User: The target is the sulfur carrier protein ThiS from Sphingomonadales: MEKPYMAAGRQAQRRLMVYDGTASIRVNGSHRRVRQGMTVAELALELGLEPTRVAVERNLEIVPRSTLAEVVIQDGDDFEIVTFVGGG

The starting binder is a nanobody: EVQLQASGGGFVQPGGSLRLSCAASGYTSSFNPMGWFRQAPGKEREFVSAITSSRRGMTYYADSVKGRFTISRDNSKNTVYLQMNSLRAEDTATYYCAPASYPNGIDSASTYDYWGQGTQVTVSS

Where do they meet?

Reply: The binder's CDR2 lies against the target's strand residues A55 to E57 and E80 to V82, while CDR3 runs along target T83 to G86. Numbering is sequential along each chain, with no antibody scheme. Every structure and effect here comes from a prediction model, and no binding has been measured. Each mutant is built on and compared with the reference, the best design so far.

User: What does S54D/P103F/S108R do? Binder S54 hydrogen-bonds to target E57 and E80, P103 makes a backbone hydrogen bond with target T83, and S108 grazes target V85.

Reply: Predicted binding is reduced, and the mutant has no reliable pose. An aspartate beside the target's glutamates may be repelled, though any of the swaps could contribute.

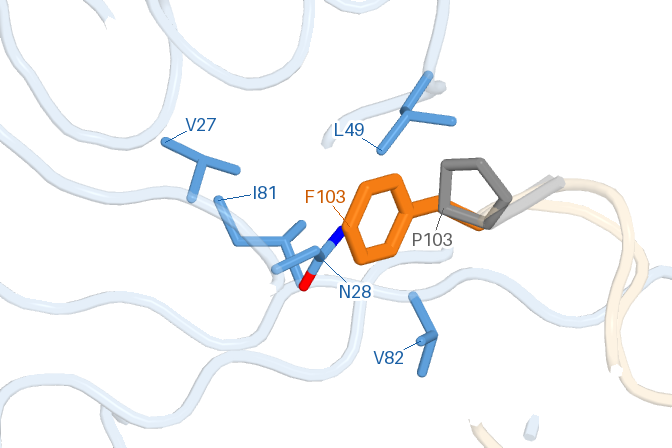
P103F, overlaid on the reference pose near target N28, L49 and V82, with the old side chain gray, the new one orange and target residues blue. Each close-up shows one of several predicted models, with close polar atoms joined by dashes; only those that persist from model to model count as bonds in the text.

User: And M58K/G105Y? Binder M58 rests against target A55, V56 and E57, and G105 hydrogen-bonds to target T83 through its backbone.

Reply: The pair is predicted to weaken binding, with no dependable placement. Lysine may bring charge to a partly nonpolar patch, or tyrosine may be too bulky for the close approach to T83.

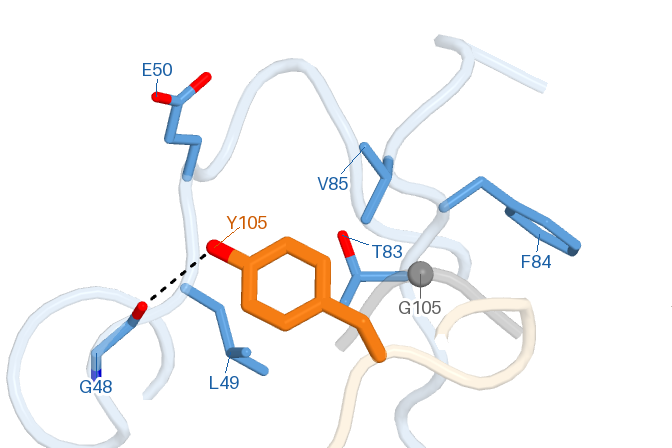
G105Y beside target L49, T83 and F84.

User: What about G57F/P103K/S108G? Binder G57 and S108 only brush target E57 and V85 respectively, and P103 has its backbone bond to T83.

Reply: Predicted binding is essentially unchanged, so the reference stays. F57 and G108 make no lasting contact, and K103 just reaches target L49 and T83. Binder Y60 gains contact with target V82, and binder Y102 meets target N28 and hydrogen-bonds to E80. That may offset the loss of S53's bonds to target E80 and S54's bond to E57.

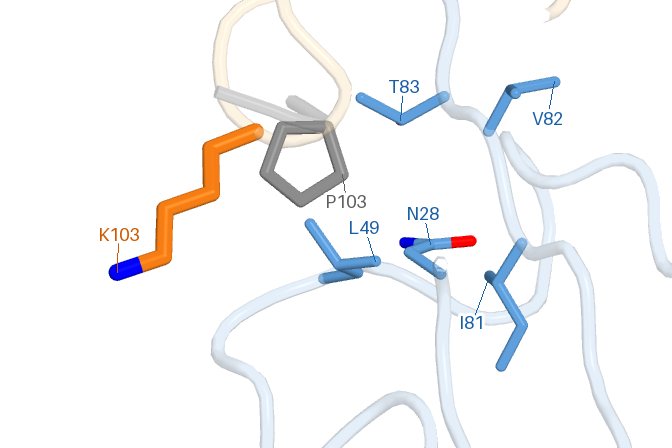
P103K near target N28, L49 and T83.

User: How does S53N/S54H/D107I fare? The binder's serines both hydrogen-bond to target E80, and S54 also to E57. Binder D107 lies against target F84 and V85 and hydrogen-bonds to the backbone of V85 and G86.

Reply: Computed binding goes down, and the model cannot place the mutant with confidence. Isoleucine's side chain cannot accept hydrogen bonds, and larger residues may fit poorly where the serines sit, so both loops could suffer.

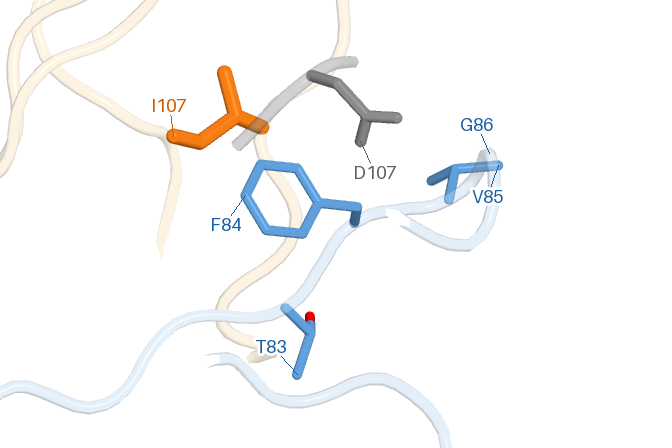
D107I, overlaid on the reference pose by target F84, V85 and G86.

User: What happens with T52L/D107E? Binder T52 touches target E80 and V82, and D107 holds the backbone of target V85 and G86.

Reply: This mutant is predicted to bind more weakly and finds no settled pose. Glutamate keeps the charge, but its extra carbon may carry the carboxylate past the backbone NH groups. Leucine could also crowd E80.

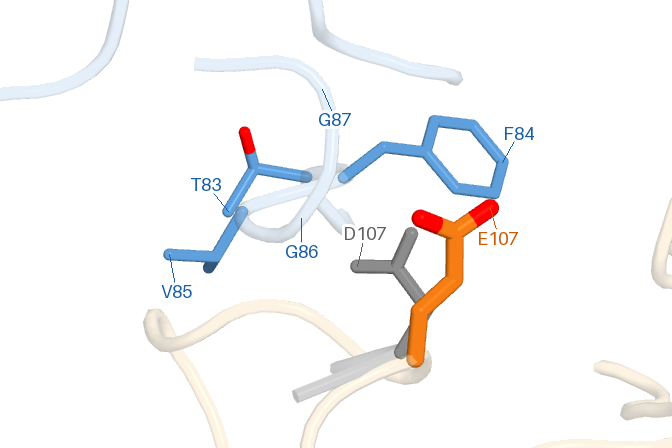
D107E beside target F84, V85 and G86.

User: And G105A/I106V? Both binder residues make backbone bonds with target T83, and I106 also nestles against target V82 and F84.

Reply: By the model, it is less likely to bind, and its position is uncertain. Valine is a carbon shorter and may cover V82 and F84 less well, but this pair cannot separate the two effects.

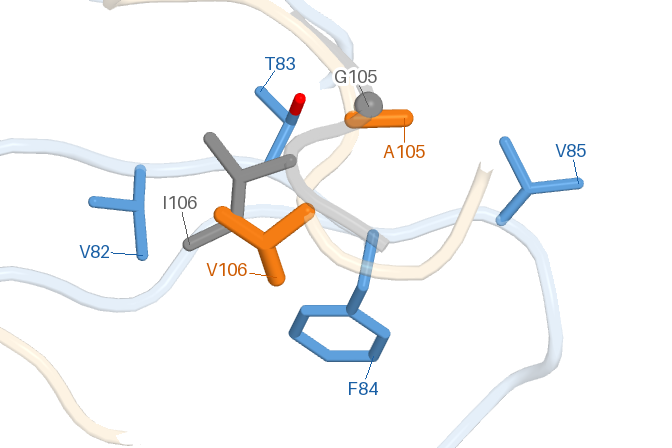
G105A and I106V along target V82 to V85.

User: What does P33L/D107I do? Binder P33, in CDR1, skims target V82, and D107 bonds to the target backbone at V85 and G86.

Reply: Predicted binding is reduced, with no trustworthy pose. Isoleucine again removes the carboxylate, a plausible cause, although replacing the proline may also reshape CDR1.

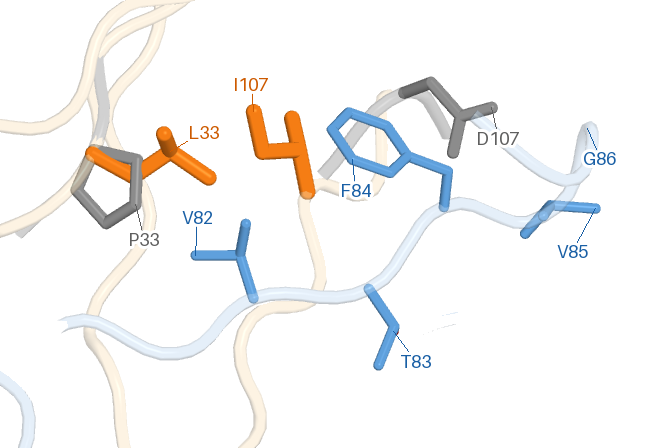
P33L and D107I, overlaid on the reference pose along target V82 to G86.

User: How about N32S/R55K/D107K? Binder N32 has no regular target contact, R55 leans on target L60, and D107 sits against target F84 and V85.

Reply: These swaps are predicted to weaken binding, and no convincing complex forms. The charge reversal at 107 is the likeliest culprit, since lysine cannot accept hydrogen bonds from backbone NH groups.

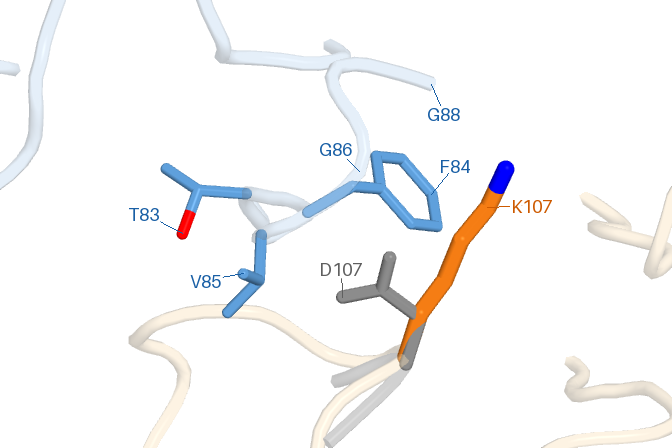
D107K, overlaid on the reference pose near target F84, V85 and G86.

User: And R55Y/R56P/P103D? Binder R55 touches target L60, R56 grazes target E57 and L60, and P103 bonds to the T83 backbone.

Reply: Computed binding goes down, leaving the pose unresolved. Removing both arginines and adding an aspartate may suit this glutamate-bearing surface poorly, and proline could distort CDR2.

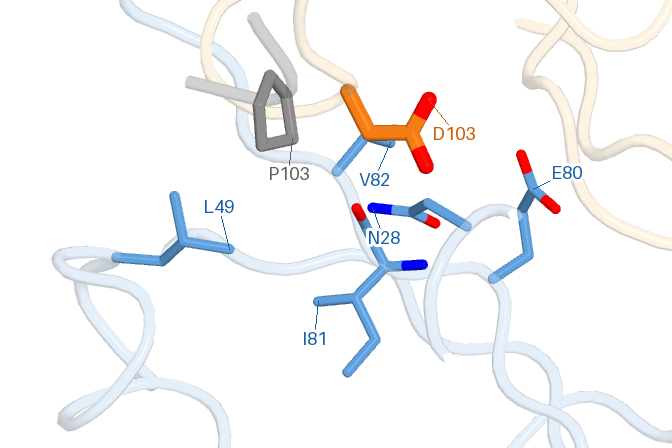
P103D, overlaid on the reference pose near target N28, L49 and E80.

User: What about N32K/R56M/D107P? Binder N32 makes no steady contact, R56 is at the fringe of target E57 and L60, and D107 bonds to target V85 and G86.

Reply: The mutant is predicted to bind more weakly, without a reliable placement. Proline removes the carboxylate and constrains the backbone, which may matter more than the two peripheral swaps.

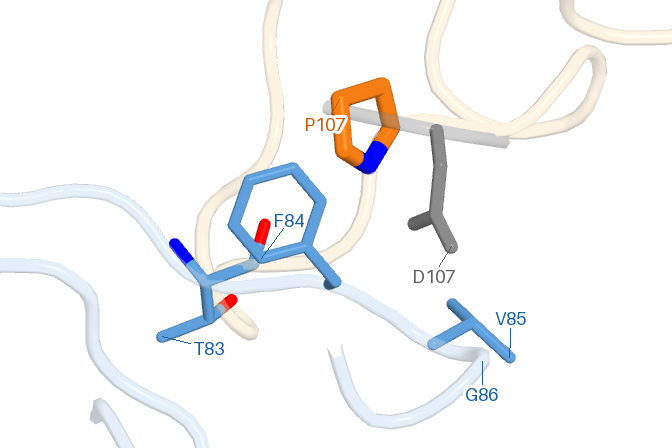
D107P, overlaid on the reference pose beside target T83 to G86.

User: What does N32Q/I106W do? Binder N32 stays clear of the target, while I106 contacts target V82 and F84 and pairs with the T83 backbone.

Reply: Predicted binding is reduced, and the model settles on no pose. Tryptophan is probably too large here and could push CDR3 away from T83, though N32Q is not tested alone.

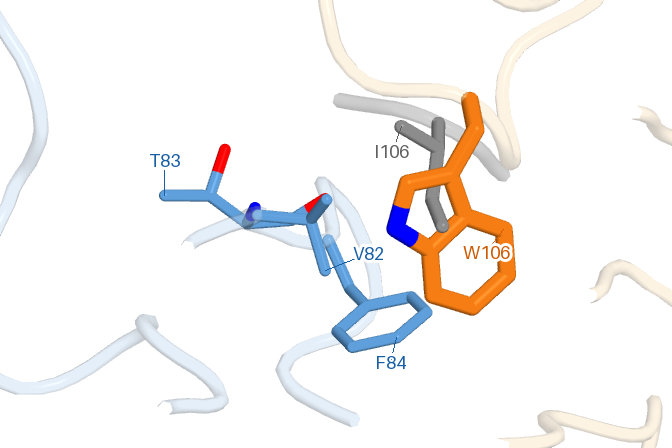
I106W, overlaid on the reference pose against target V82, T83 and F84.

User: And P103S/D107Y? Binder P103 bonds to the target backbone at T83, and D107 does so at V85 and G86.

Reply: It is less likely to bind, by the model, with no clear docking position. Position 103 has already taken lysine in a mutant that held level, so suspicion falls more on the tyrosine, which cannot mimic a short carboxylate.

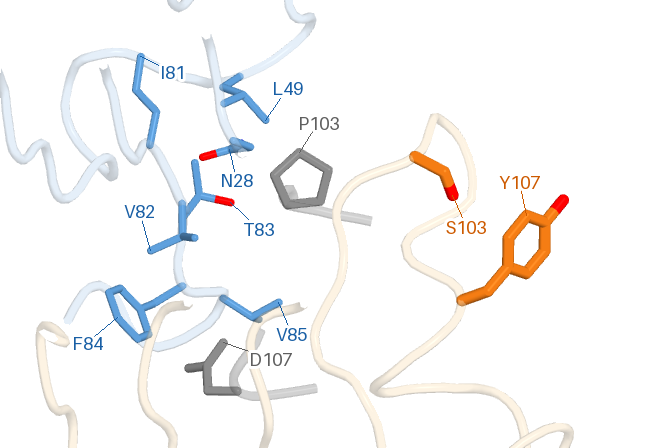
P103S and D107Y, overlaid on the reference pose near target L49, T83 and V85.

User: Does P103Y/D107H, replacing those same backbone-bonding residues, behave any differently?

Reply: Computed binding goes down here too, and the pose is again doubtful. Histidine can accept a hydrogen bond, but it lacks aspartate's shape and negative charge. A ring at 103 may add crowding.

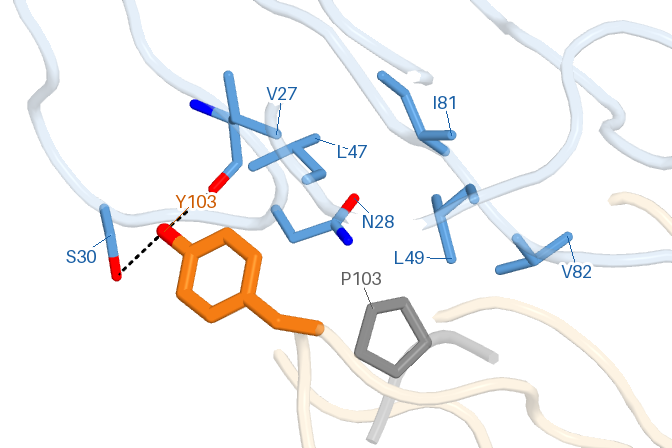
P103Y near target N28, L47 and L49.

User: How does S54R/R56N/P103W fare? Binder S54 bonds to target E57 and E80, R56 brushes target E57 and L60, and P103 bonds to target T83.

Reply: The combination is predicted to weaken binding and yields no credible pose. Arginine complements the glutamates in charge but may be too long to replace serine's close hydrogen bonds. The bulk of tryptophan is another candidate.

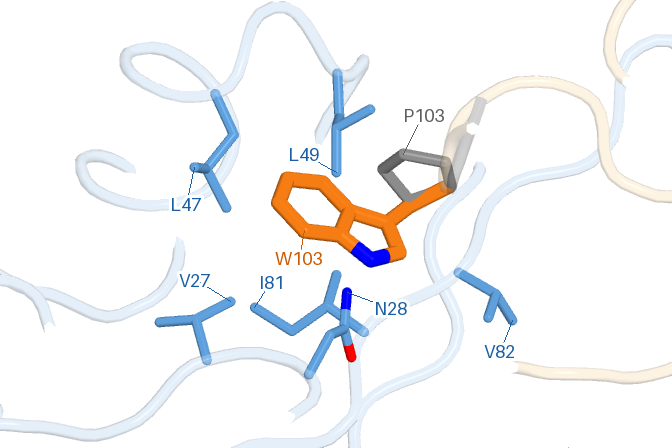
P103W near target N28, L47 and L49.

User: What about M58Y/G105A? Binder M58 lies across target A55 to E57, and G105 hydrogen-bonds to target T83.

Reply: Predicted binding is greatly improved, and this mutant becomes the reference. Y58 lies against target E57 and I62 and hydrogen-bonds to the backbone of target L60. A105 touches target T83 and F84, while the backbone bonds from 103 and 105 to T83 are gone. The ring and the methyl probably add useful nonpolar contact, though neither can take sole credit. Alanine is evidently acceptable at 105, which points to I106V in the earlier pairing.

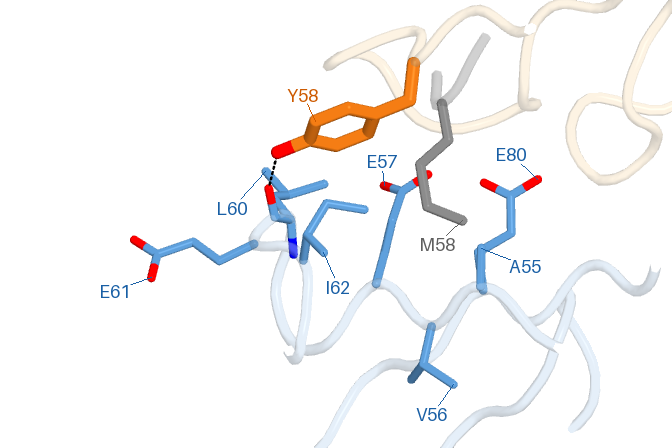
M58Y among target E57, L60 and I62.

User: On that reference, what does S53T/N104S do? Binder S53 hydrogen-bonds to target E80, and N104 now only grazes target T83.

Reply: Computed binding goes down sharply, and no reliable pose remains. Threonine keeps the hydroxyl, but its added methyl may spoil the approach to E80. A role for N104S cannot be excluded.

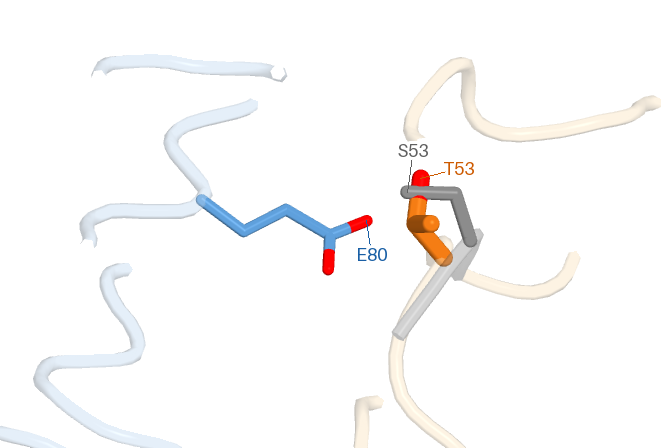
S53T beside target E80.

User: And S53T/P103A/D107N? Binder S53 bonds to target E80, P103 now rests on target L49, and D107 bonds to target V85 and G86.

Reply: This mutant is predicted to bind far more weakly and cannot be placed with confidence. S53T is shared with the previous drop. Asparagine also trades one of aspartate's accepting oxygens for a donor group, which may suit the backbone NH groups less well.

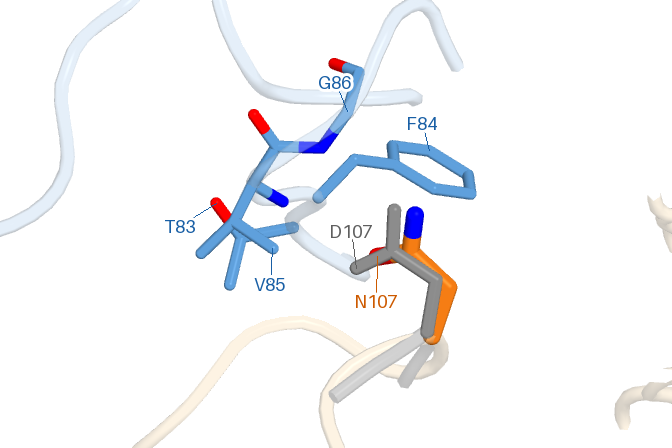
D107N, overlaid on the reference pose by target F84, V85 and G86.

User: What happens with Y58F/A100M/N104G? Binder Y58 contacts target E57 and I62 and bonds to the L60 backbone, A100 has no lasting contact, and N104 brushes target T83.

Reply: It is predicted to bind more tightly and becomes the reference. F58 lies against target A55, E57 and I62, M100 reaches target V82, and G104 forms a backbone hydrogen bond with target T83.

The pose shifts. Binder F31, P33 and F47 now meet target L60, E80 and F84 respectively. Binder T52 loses its contact with E80, S54 its backbone bond to E80, and R55 its contact with L60. The tyrosine hydroxyl appears dispensable in this combination, and the gain may come from wider nonpolar contact and glycine's flexibility.

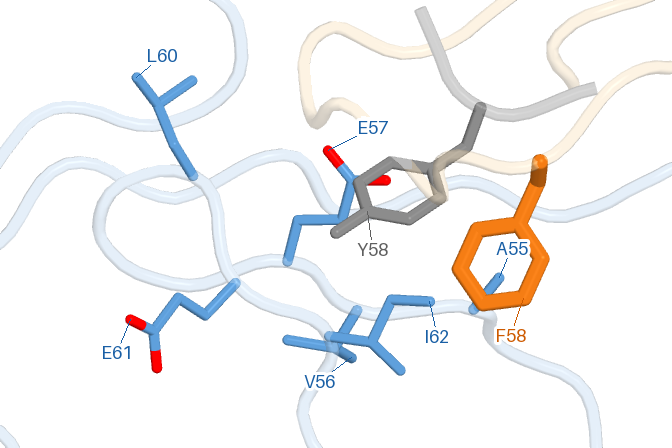
Y58F near target A55, E57 and I62.

User: What about G57N/P103G/I106L? Binder G57 skims target E57, P103 now sits against target L47, and I106 contacts target V82 and F84 and bonds to T83.

Reply: Predicted binding is much reduced, with no dependable pose. Leucine branches differently from isoleucine and may fit V82 and F84 less well. Glycine at 103, next to G104, could also leave CDR3 too floppy.

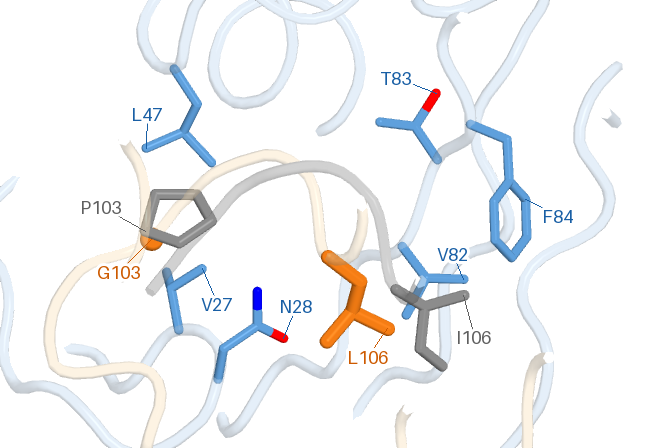
P103G and I106L near target L47, V82 and F84.

User: Which design is best overall?

Reply: The reference carrying M58F/A100M/N104G/G105A relative to the start: EVQLQASGGGFVQPGGSLRLSCAASGYTSSFNPMGWFRQAPGKEREFVSAITSSRRGFTYYADSVKGRFTISRDNSKNTVYLQMNSLRAEDTATYYCAPMSYPGAIDSASTYDYWGQGTQVTVSS

Its predicted binding is greatly improved over the starting design, although the modelled interface is only moderately confident.

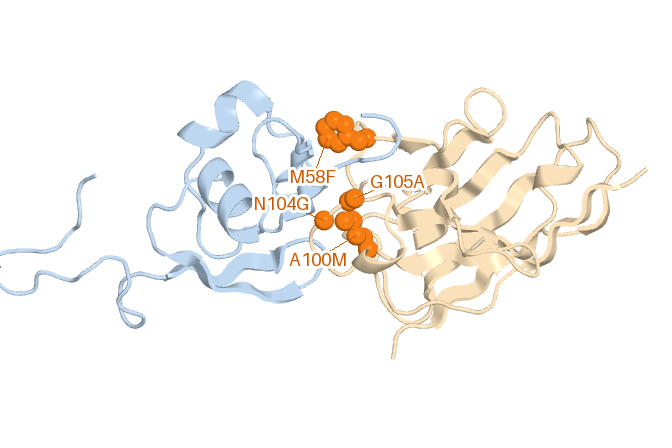
The whole final complex, with the target pale blue, the binder pale orange and the side chains that differ from the start as orange spheres.

User: So what does this target want from a binder?

Reply: The predictions favor small hydroxyl residues at binder positions 52 to 54, hydrogen-bonding to target E57 and E80, and an aromatic ring at 58 against target A55, E57 and I62. They also favor nonpolar cover for target V82 and F84, supplied by binder F47, Y60, M100 and I106.

In CDR3, they favor glycine at 104 and alanine at 105, with the backbones of 104 and 106 bonded to target T83, and aspartate at 107 to hold the backbone of target V85 and G86.

What they disfavor is replacing binder S53, S54, I106 or D107, even with close relatives, and probably a large ring at 105 or lysine at 58. Every mutant with such a swap has weaker predicted binding, but each also carries other swaps, so these preferences are inferred from recurring patterns and contacts.